# Shaping a nanobody against a Listeriaceae HTH crp-type protein

The target is an HTH crp-type domain-containing protein from Listeriaceae.

Target sequence: MDYLAINKLLIRDKTILQSIINSSDFQDDLLETIVVRKGDRIVQDKIQHIYIIEEGLIAKIFTHNKNIEKNICQAFLSETDVIWSNQFISDSKVSFEPLSTAVLKKIDANIFYNVLATHPFFTDVLLESLNRNEELAQLYAKQFQYELQDRILMLFEQLGTQISQQKFILPKGLDAHYIAAYCGVSRVSVNRVLRELKGINLLEKNNKGSLEFRKHKII

Starting nanobody, numbered sequentially along its chain: QVQLVESGGGVVQPGRSLRLSCAASGFPFSFYAMGWYRQAPGKQRELVASINGDGSSTNYADSVKGRFTISRDNSKNTMYLQMNSLKPEDTAVYYCAKGPLFRPNRPDYWGQGTQVTVSS

The predicted pose of the binder on its target:
Amino acid sequence: MDYLAINKLLIRDKTILQSIINSSDFQDDLLETIVVRKGDRIVQDKIQHIYIIEEGLIAKIFTHNKNIEKNICQAFLSETDVIWSNQFISDSKVSFEPLSTAVLKKIDANIFYNVLATHPFFTDVLLESLNRNEELAQLYAKQFQYELQDRILMLFEQLGTQISQQKFILPKGLDAHYIAAYCGVSRVSVNRVLRELKGINLLEKNNKGSLEFRKHKII
Amino acid sequence: QVQLVESGGGVVQPGRSLRLSCAASGFPFSFYAMGWYRQAPGKQRELVASINGDGSSTNYADSVKGRFTISRDNSKNTMYLQMNSLKPEDTAVYYCAKGPLFRPNRPDYWGQGTQVTVSS
Repeated sequence: MDYLAINKLLIRDKTILQSIINSSDFQDDLLETIVVRKGDRIVQDKIQHIYIIEEGLIAKIFTHNKNIEKNICQAFLSETDVIWSNQFISDSKVSFEPLSTAVLKKIDANIFYNVLATHPFFTDVLLESLNRNEELAQLYAKQFQYELQDRILMLFEQLGTQISQQKFILPKGLDAHYIAAYCGVSRVSVNRVLRELKGINLLEKNNKGSLEFRKHKII
Repeated sequence: QVQLVESGGGVVQPGRSLRLSCAASGFPFSFYAMGWYRQAPGKQRELVASINGDGSSTNYADSVKGRFTISRDNSKNTMYLQMNSLKPEDTAVYYCAKGPLFRPNRPDYWGQGTQVTVSS
């Protein structure tokens, strides 16, 4: 197995899983399209479904029982990412929160695993998912090698959609709450950094109310 | 922890060329302007050249314009200074420097320096 060739496939245009569910052999009536909005949650303690993200950004939250300020955002999931059933994870307080309106494909977990288990690319789909989870875990862990300002800049580059050579549009709903939960710091600390970035015009609201981030400041 | 490591210095004859490299780590390199400074014996440290984060904008001291070229490779976290047509007055310790996010002419971190000597 050529892991380098598989990684290049995973980076390029689509996932192996997307190819399977989009194929003519797949029963598309097994997938329900759902829309989730800010304030909705998918709680992982008893998930009977698999969710595949078609559009939007979803925070993976380890919830604290009594204090939302101690919630940990371990990852941000985007288009093509999968929320797997809890069959592989110990009973934890994990929830998935859309940052704004998101579109998902939903399928019964038992049906999905039965379909996947007989597919000739079953091993490749598992490797794809494991590699993605490893990538997200490395991004989360490596951030702690940097100061807070740099961690926020790196997160913006990771999550932003490039609209020109120097500009990115940040995802809707990416605010101090989620940034603080990801960076493991207070919202006050995050807001100070955001204010500094706005003060030097690296971060600003555009005409549509979205945040734009400039990566490179003119000398 | 920010680290800047210069290399490529040496002793050369007038009219020859050298290429300095600065390997950077401990910060997101592509977000920051970088600069080369030099300090000749008995003189104050002076800016030689600076470059913004994506390499699209550069500045040079008048004394090196047309002879020196600053560049960067963000995939390698490395900044370069190509020094052509070297003169004895270019003899100095050359320092790599990292500026704050928006003030590249006020560096907050420095390398240890690399000696460049131009003599016959």

All structures and binding outcomes here are computational predictions, and none has been measured.

## CDR1 side chains

The first mutant carries Phe31→Asp in the nanobody's CDR1 loop, and predicted binding is far weaker. Phe31 rests against the target's Leu153, Glu157, Phe213 and Lys215, whereas the aspartate version has no reliable bound arrangement. Trading a large nonpolar ring for a negative charge near Glu157 probably spoils the fit.

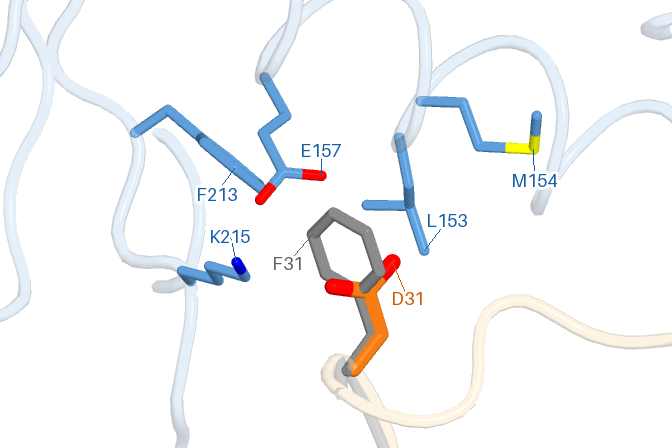
Phe31→Asp, laid onto the earlier design's pose, with the old side chain gray, the new one orange, and target Leu153, Met154, Glu157, Phe213 and Lys215 blue. Each close-up shows one of several predicted models, with close polar atoms joined by dashes; the description keeps to bonds found in a majority of the models.

Ala33→Ile, also made in the starting design, strengthens predicted binding. Alanine has no consistent partner, but the longer, branched isoleucine reaches the target's His216 and Ile218, plausibly filling spare room. The binder's Asn52 shifts from target Ile219 to Ile218, and both it and binder Leu101 gain hydrogen bonds with His216. This becomes the best design so far.

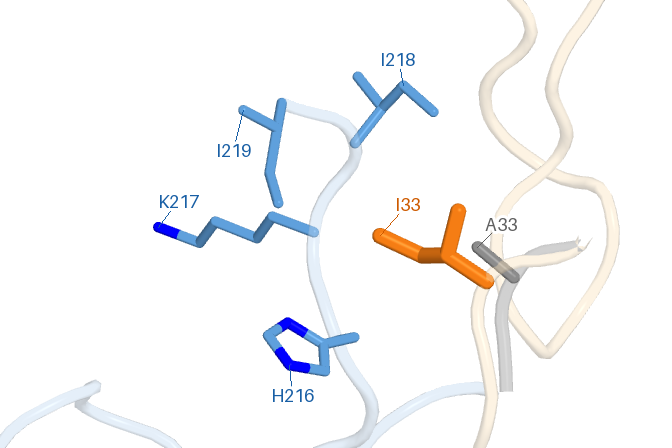
Ala33→Ile beside target His216, Lys217, Ile218 and Ile219.

## Across the binding loops

The next mutant combines Pro28→Ala in CDR1 with Phe102→Leu in CDR3, and predicted binding is stronger. Ala28 keeps proline's contacts with target Asp150 and Met154 and adds a hydrogen bond from its backbone to Asp150, plausibly using the amide hydrogen that proline lacks. Leu102 stays against target Glu196 and Ile200 but lets go of Leu197. Neither substitution can be credited alone, and both are carried forward with Ile33.

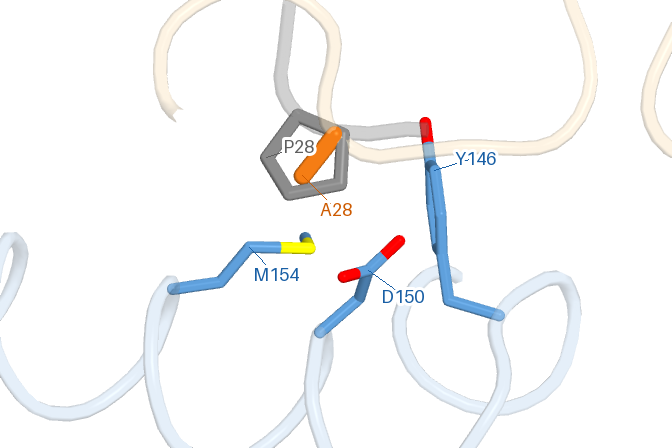
Pro28→Ala with target Tyr146, Asp150 and Met154.

Pairing Phe27→Tyr with Gly53→Glu weakens predicted binding. Either ring at position 27 only grazes target Tyr146 and Asp150. Glu53, in CDR2, makes new contacts with target Lys215 and His216, including hydrogen bonds to the latter, but the binder's Phe31 loses touch with Met154 and Lys215. That disturbance may outweigh the gains, and the pair is dropped.

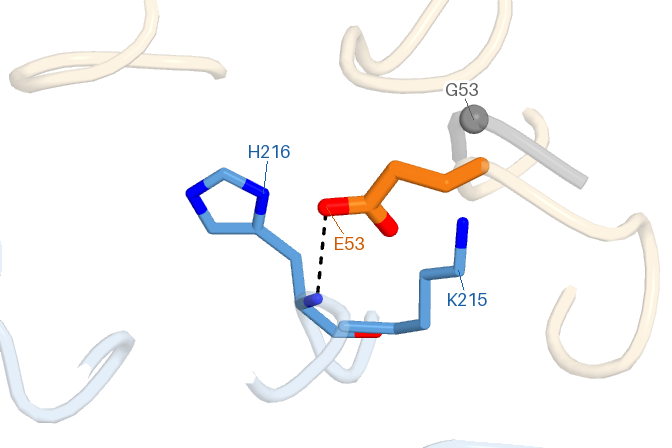
Gly53→Glu next to target Lys215 and His216.

With Phe31→Met, predicted binding is much weaker. In the best design so far, the ring lies among target Leu153, Met154, Glu157, Phe213 and Lys215; with methionine, the nanobody cannot be placed with confidence. Being nonpolar is apparently not enough, and the site may need phenylalanine's flat, rigid shape.

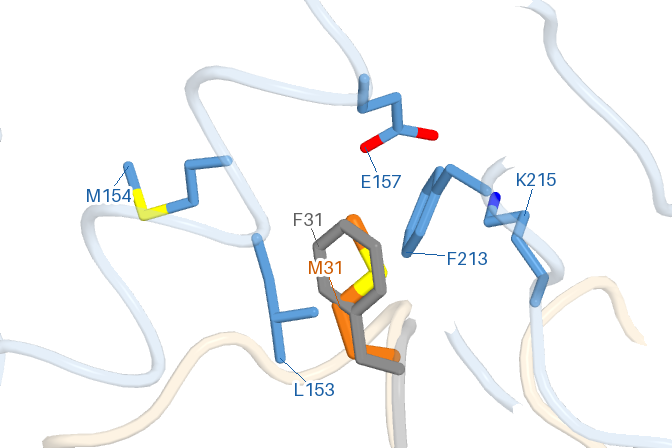
Phe31→Met among target Leu153, Met154, Glu157, Phe213 and Lys215.

In CDR3, Leu101→Phe gives weaker predicted binding. Leucine touches target Gln149 and Leu153, and its backbone hydrogen-bonds to His216. Phenylalanine keeps Leu153 and reaches Leu197 and Leu202, but that hydrogen bond goes, and binder Ile33 slips from target His216 and Ile218 to Ile219. The added nonpolar contact seems to cost some grip on the target's C-terminal tail.

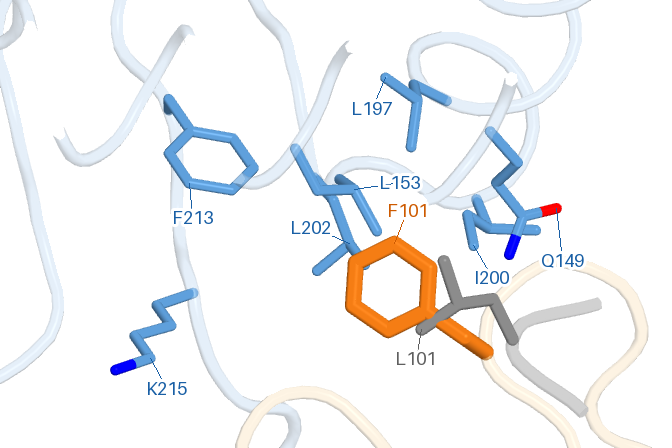
Leu101→Phe with target residues including Gln149, Leu153, Leu197 and Leu202.

Predicted binding also weakens with Asn52→Leu in CDR2. Asparagine hydrogen-bonds to the backbone of target His216 and lies against Lys217 and Ile218, while leucine finds no lasting contact. The binder's Ser56 and Ser57 lose their hydrogen bonds to target Gln166 and Ile218 too, suggesting that the polar amide helps seat the whole loop.

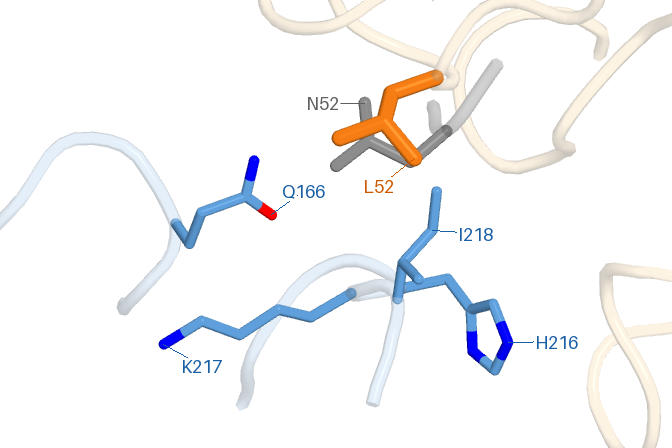
Asn52→Leu near target Gln166, His216, Lys217 and Ile218.

## Either side of the binder's Phe31

Ser30→Glu leaves predicted binding about the same. Serine only brushes target Glu157 and Lys215. Glutamate brings a like charge close to Glu157, apparently at little cost, perhaps because it can stay in water. The best design so far keeps serine.

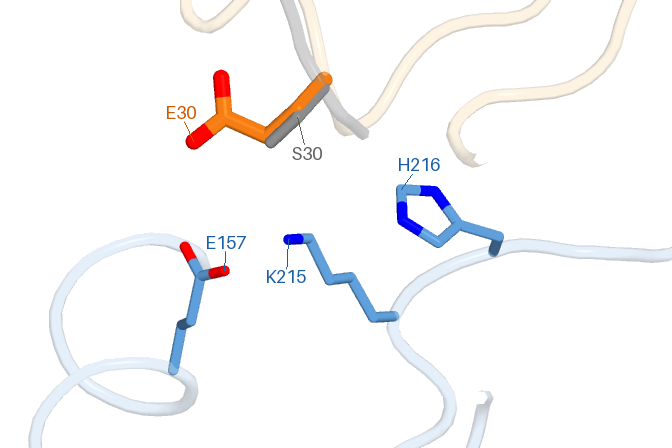
Ser30→Glu with target Glu157, Lys215 and His216.

At the same position, Ser30→Phe makes predicted binding far weaker. No dependable complex emerges, and losing serine's faint contacts hardly explains that. A rigid, bulky ring may not fit where flexible glutamate does.

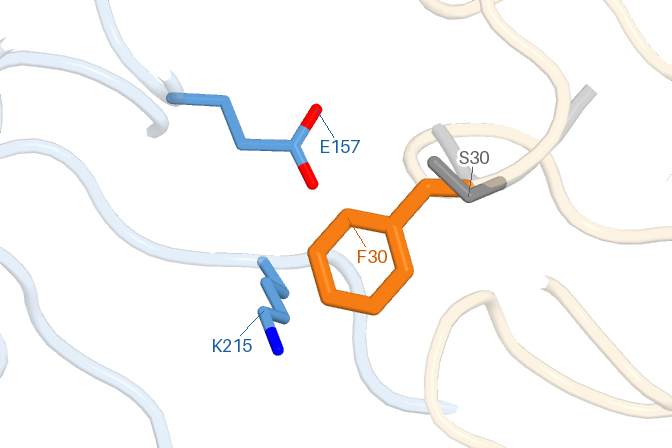
Ser30→Phe beside target Glu157 and Lys215.

The Tyr32→Arg mutant is predicted to bind more weakly. Tyrosine leans on target Asp150 and hydrogen-bonds to both it and Gln149. Arginine replaces this with a salt bridge to Asp150, while binder Ala28 loses its backbone bond to that residue, and both Ala28 and Phe31 part from target Met154. A matching charge seems poor compensation for unsettling the neighbours.

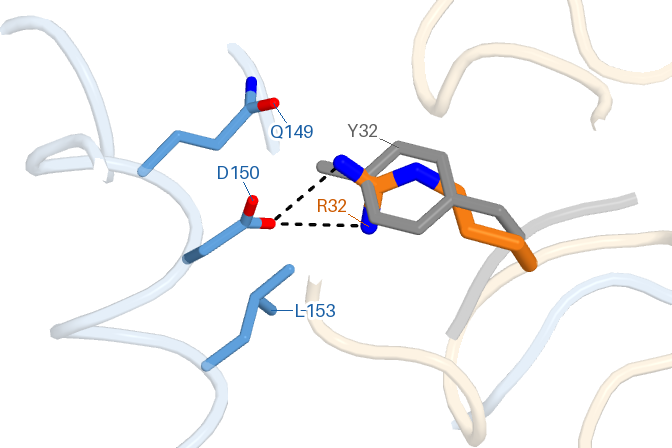
Tyr32→Arg with target Gln149, Asp150 and Leu153.

## Between the target's helices and tail

Together, Ser57→Met and Leu101→Ser weaken predicted binding greatly. Ser57 normally hydrogen-bonds to the backbone of target Ile218, and Leu101 meets target Gln149, Leu153 and His216. The mutant has no trustworthy placement, so the cause could be the lost hydroxyl at 57, the lost nonpolar bulk at 101, or both.

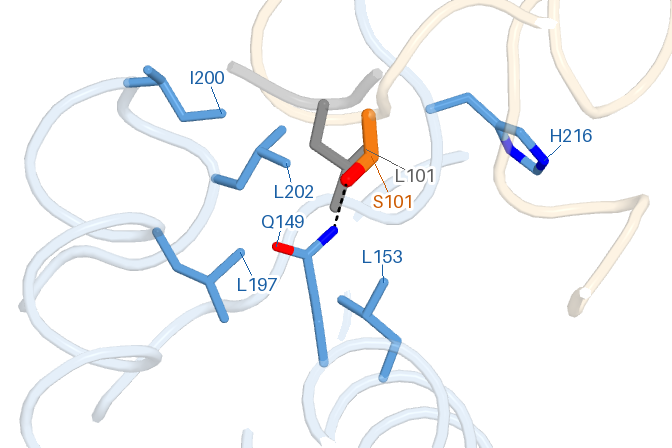
Leu101→Ser with target residues including Gln149, Leu153 and His216.

When Tyr32→Arg is combined with Gly53→Tyr, predicted binding is far weaker than for the best design so far. The pair removes the tyrosine that bonds to target Gln149 and Asp150 and adds bulk where glycine has no regular contact. Crowding in CDR2 may compound the cost of arginine, but the modelled complex is too uncertain to tell.

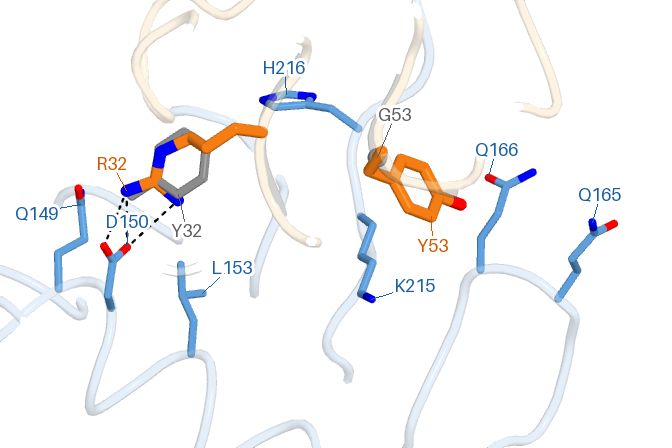
Tyr32→Arg and Gly53→Tyr with target residues including Gln149, Asp150, Lys215 and His216.

Leu101→Tyr makes predicted binding stronger. Tyrosine gives up leucine's contact with target Gln149, keeps Leu153, and spreads across Leu197, Leu202 and His216, while binder Ala28 picks up target Tyr146. Unlike phenylalanine, it preserves the backbone hydrogen bond to His216 and leaves binder Ile33's contacts intact. Its hydroxyl may favor a better ring position, although no hydrogen bond from that group appears. This is now the best design so far.

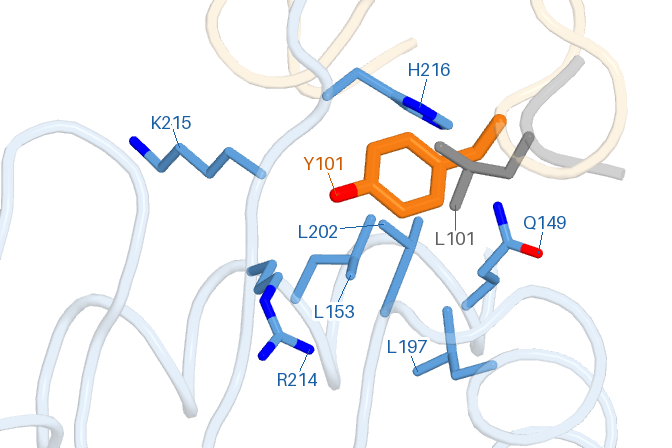
Leu101→Tyr among target residues including Leu153, Leu197, Leu202 and His216.

## The aromatic residues of CDR1

On that background, Tyr32→Leu yields much weaker predicted binding. Leucine's side chain cannot reproduce tyrosine's hydrogen bonds to target Gln149 and Asp150, and no convincing bound structure is found. Taken with the arginine result, this suggests that the site suits a ring with a polar tip.

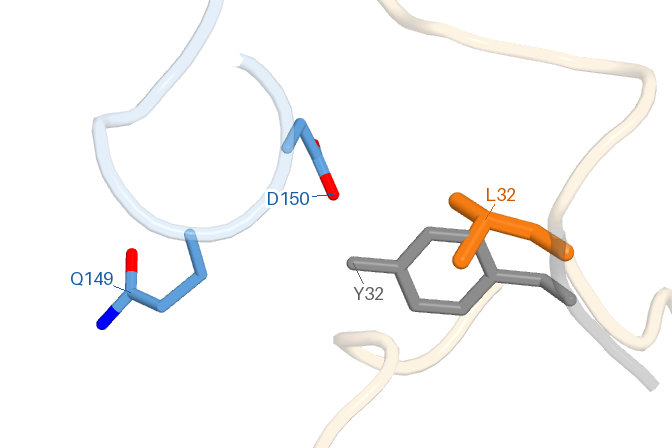
Tyr32→Leu beside target Gln149 and Asp150.

For Phe31→Tyr, predicted binding is far weaker. The ring still meets target Leu153, Met154 and Lys215 and gains a hydrogen bond to Glu157, but it loses Phe213. The binder's Ile33 and Asn52 also slide along the target's tail, from His216 toward Ile219. Making room for the hydroxyl probably displaces the surrounding interface.

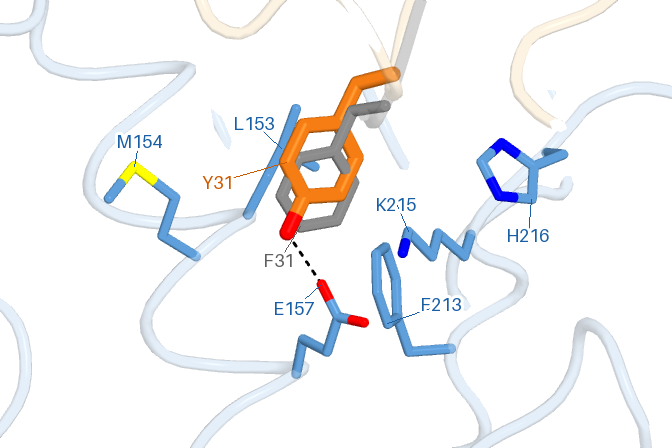
Phe31→Tyr with target Leu153, Met154, Glu157, Phe213, Lys215 and His216.

## The whole interface

The best design overall carries Pro28→Ala, Ala33→Ile, Leu101→Tyr and Phe102→Leu. Its predicted binding is far stronger than the starting nanobody's, and its interface is modelled with confidence.

Final sequence: QVQLVESGGGVVQPGRSLRLSCAASGFAFSFYIMGWYRQAPGKQRELVASINGDGSSTNYADSVKGRFTISRDNSKNTMYLQMNSLKPEDTAVYYCAKGPYLRPNRPDYWGQGTQVTVSS

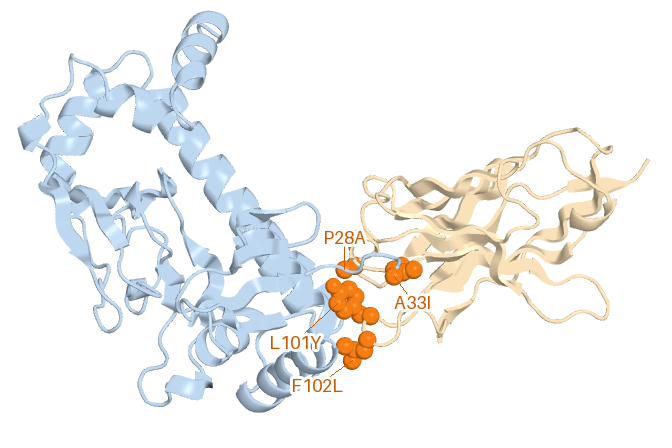
The final complex, with the target pale blue, the binder pale orange, and side chains that differ from the start as orange spheres.

Against the target's helix around Asp150 and Leu153, the predictions favor phenylalanine at binder position 31 and a hydrogen-bonding tyrosine at 32. Along the target's tail, they favor nonpolar isoleucine at 33 and polar asparagine at 52, both engaging His216 and Ile218. Tyrosine at 101 links that tail to the target's Leu153, Leu197 and Leu202. Alanine at 28 and leucine at 102 are supported only as a pair.

The predictions argue against replacing the binder's Phe31, even with a close relative, against stripping the polar groups from positions 32 and 52, and against a bulky ring at 30. Larger residues at 53 are doubtful, though they appear only alongside other substitutions. Overall, the models favor added contact that keeps the existing hold on helix and tail over a new hydrogen bond or salt bridge that disturbs it.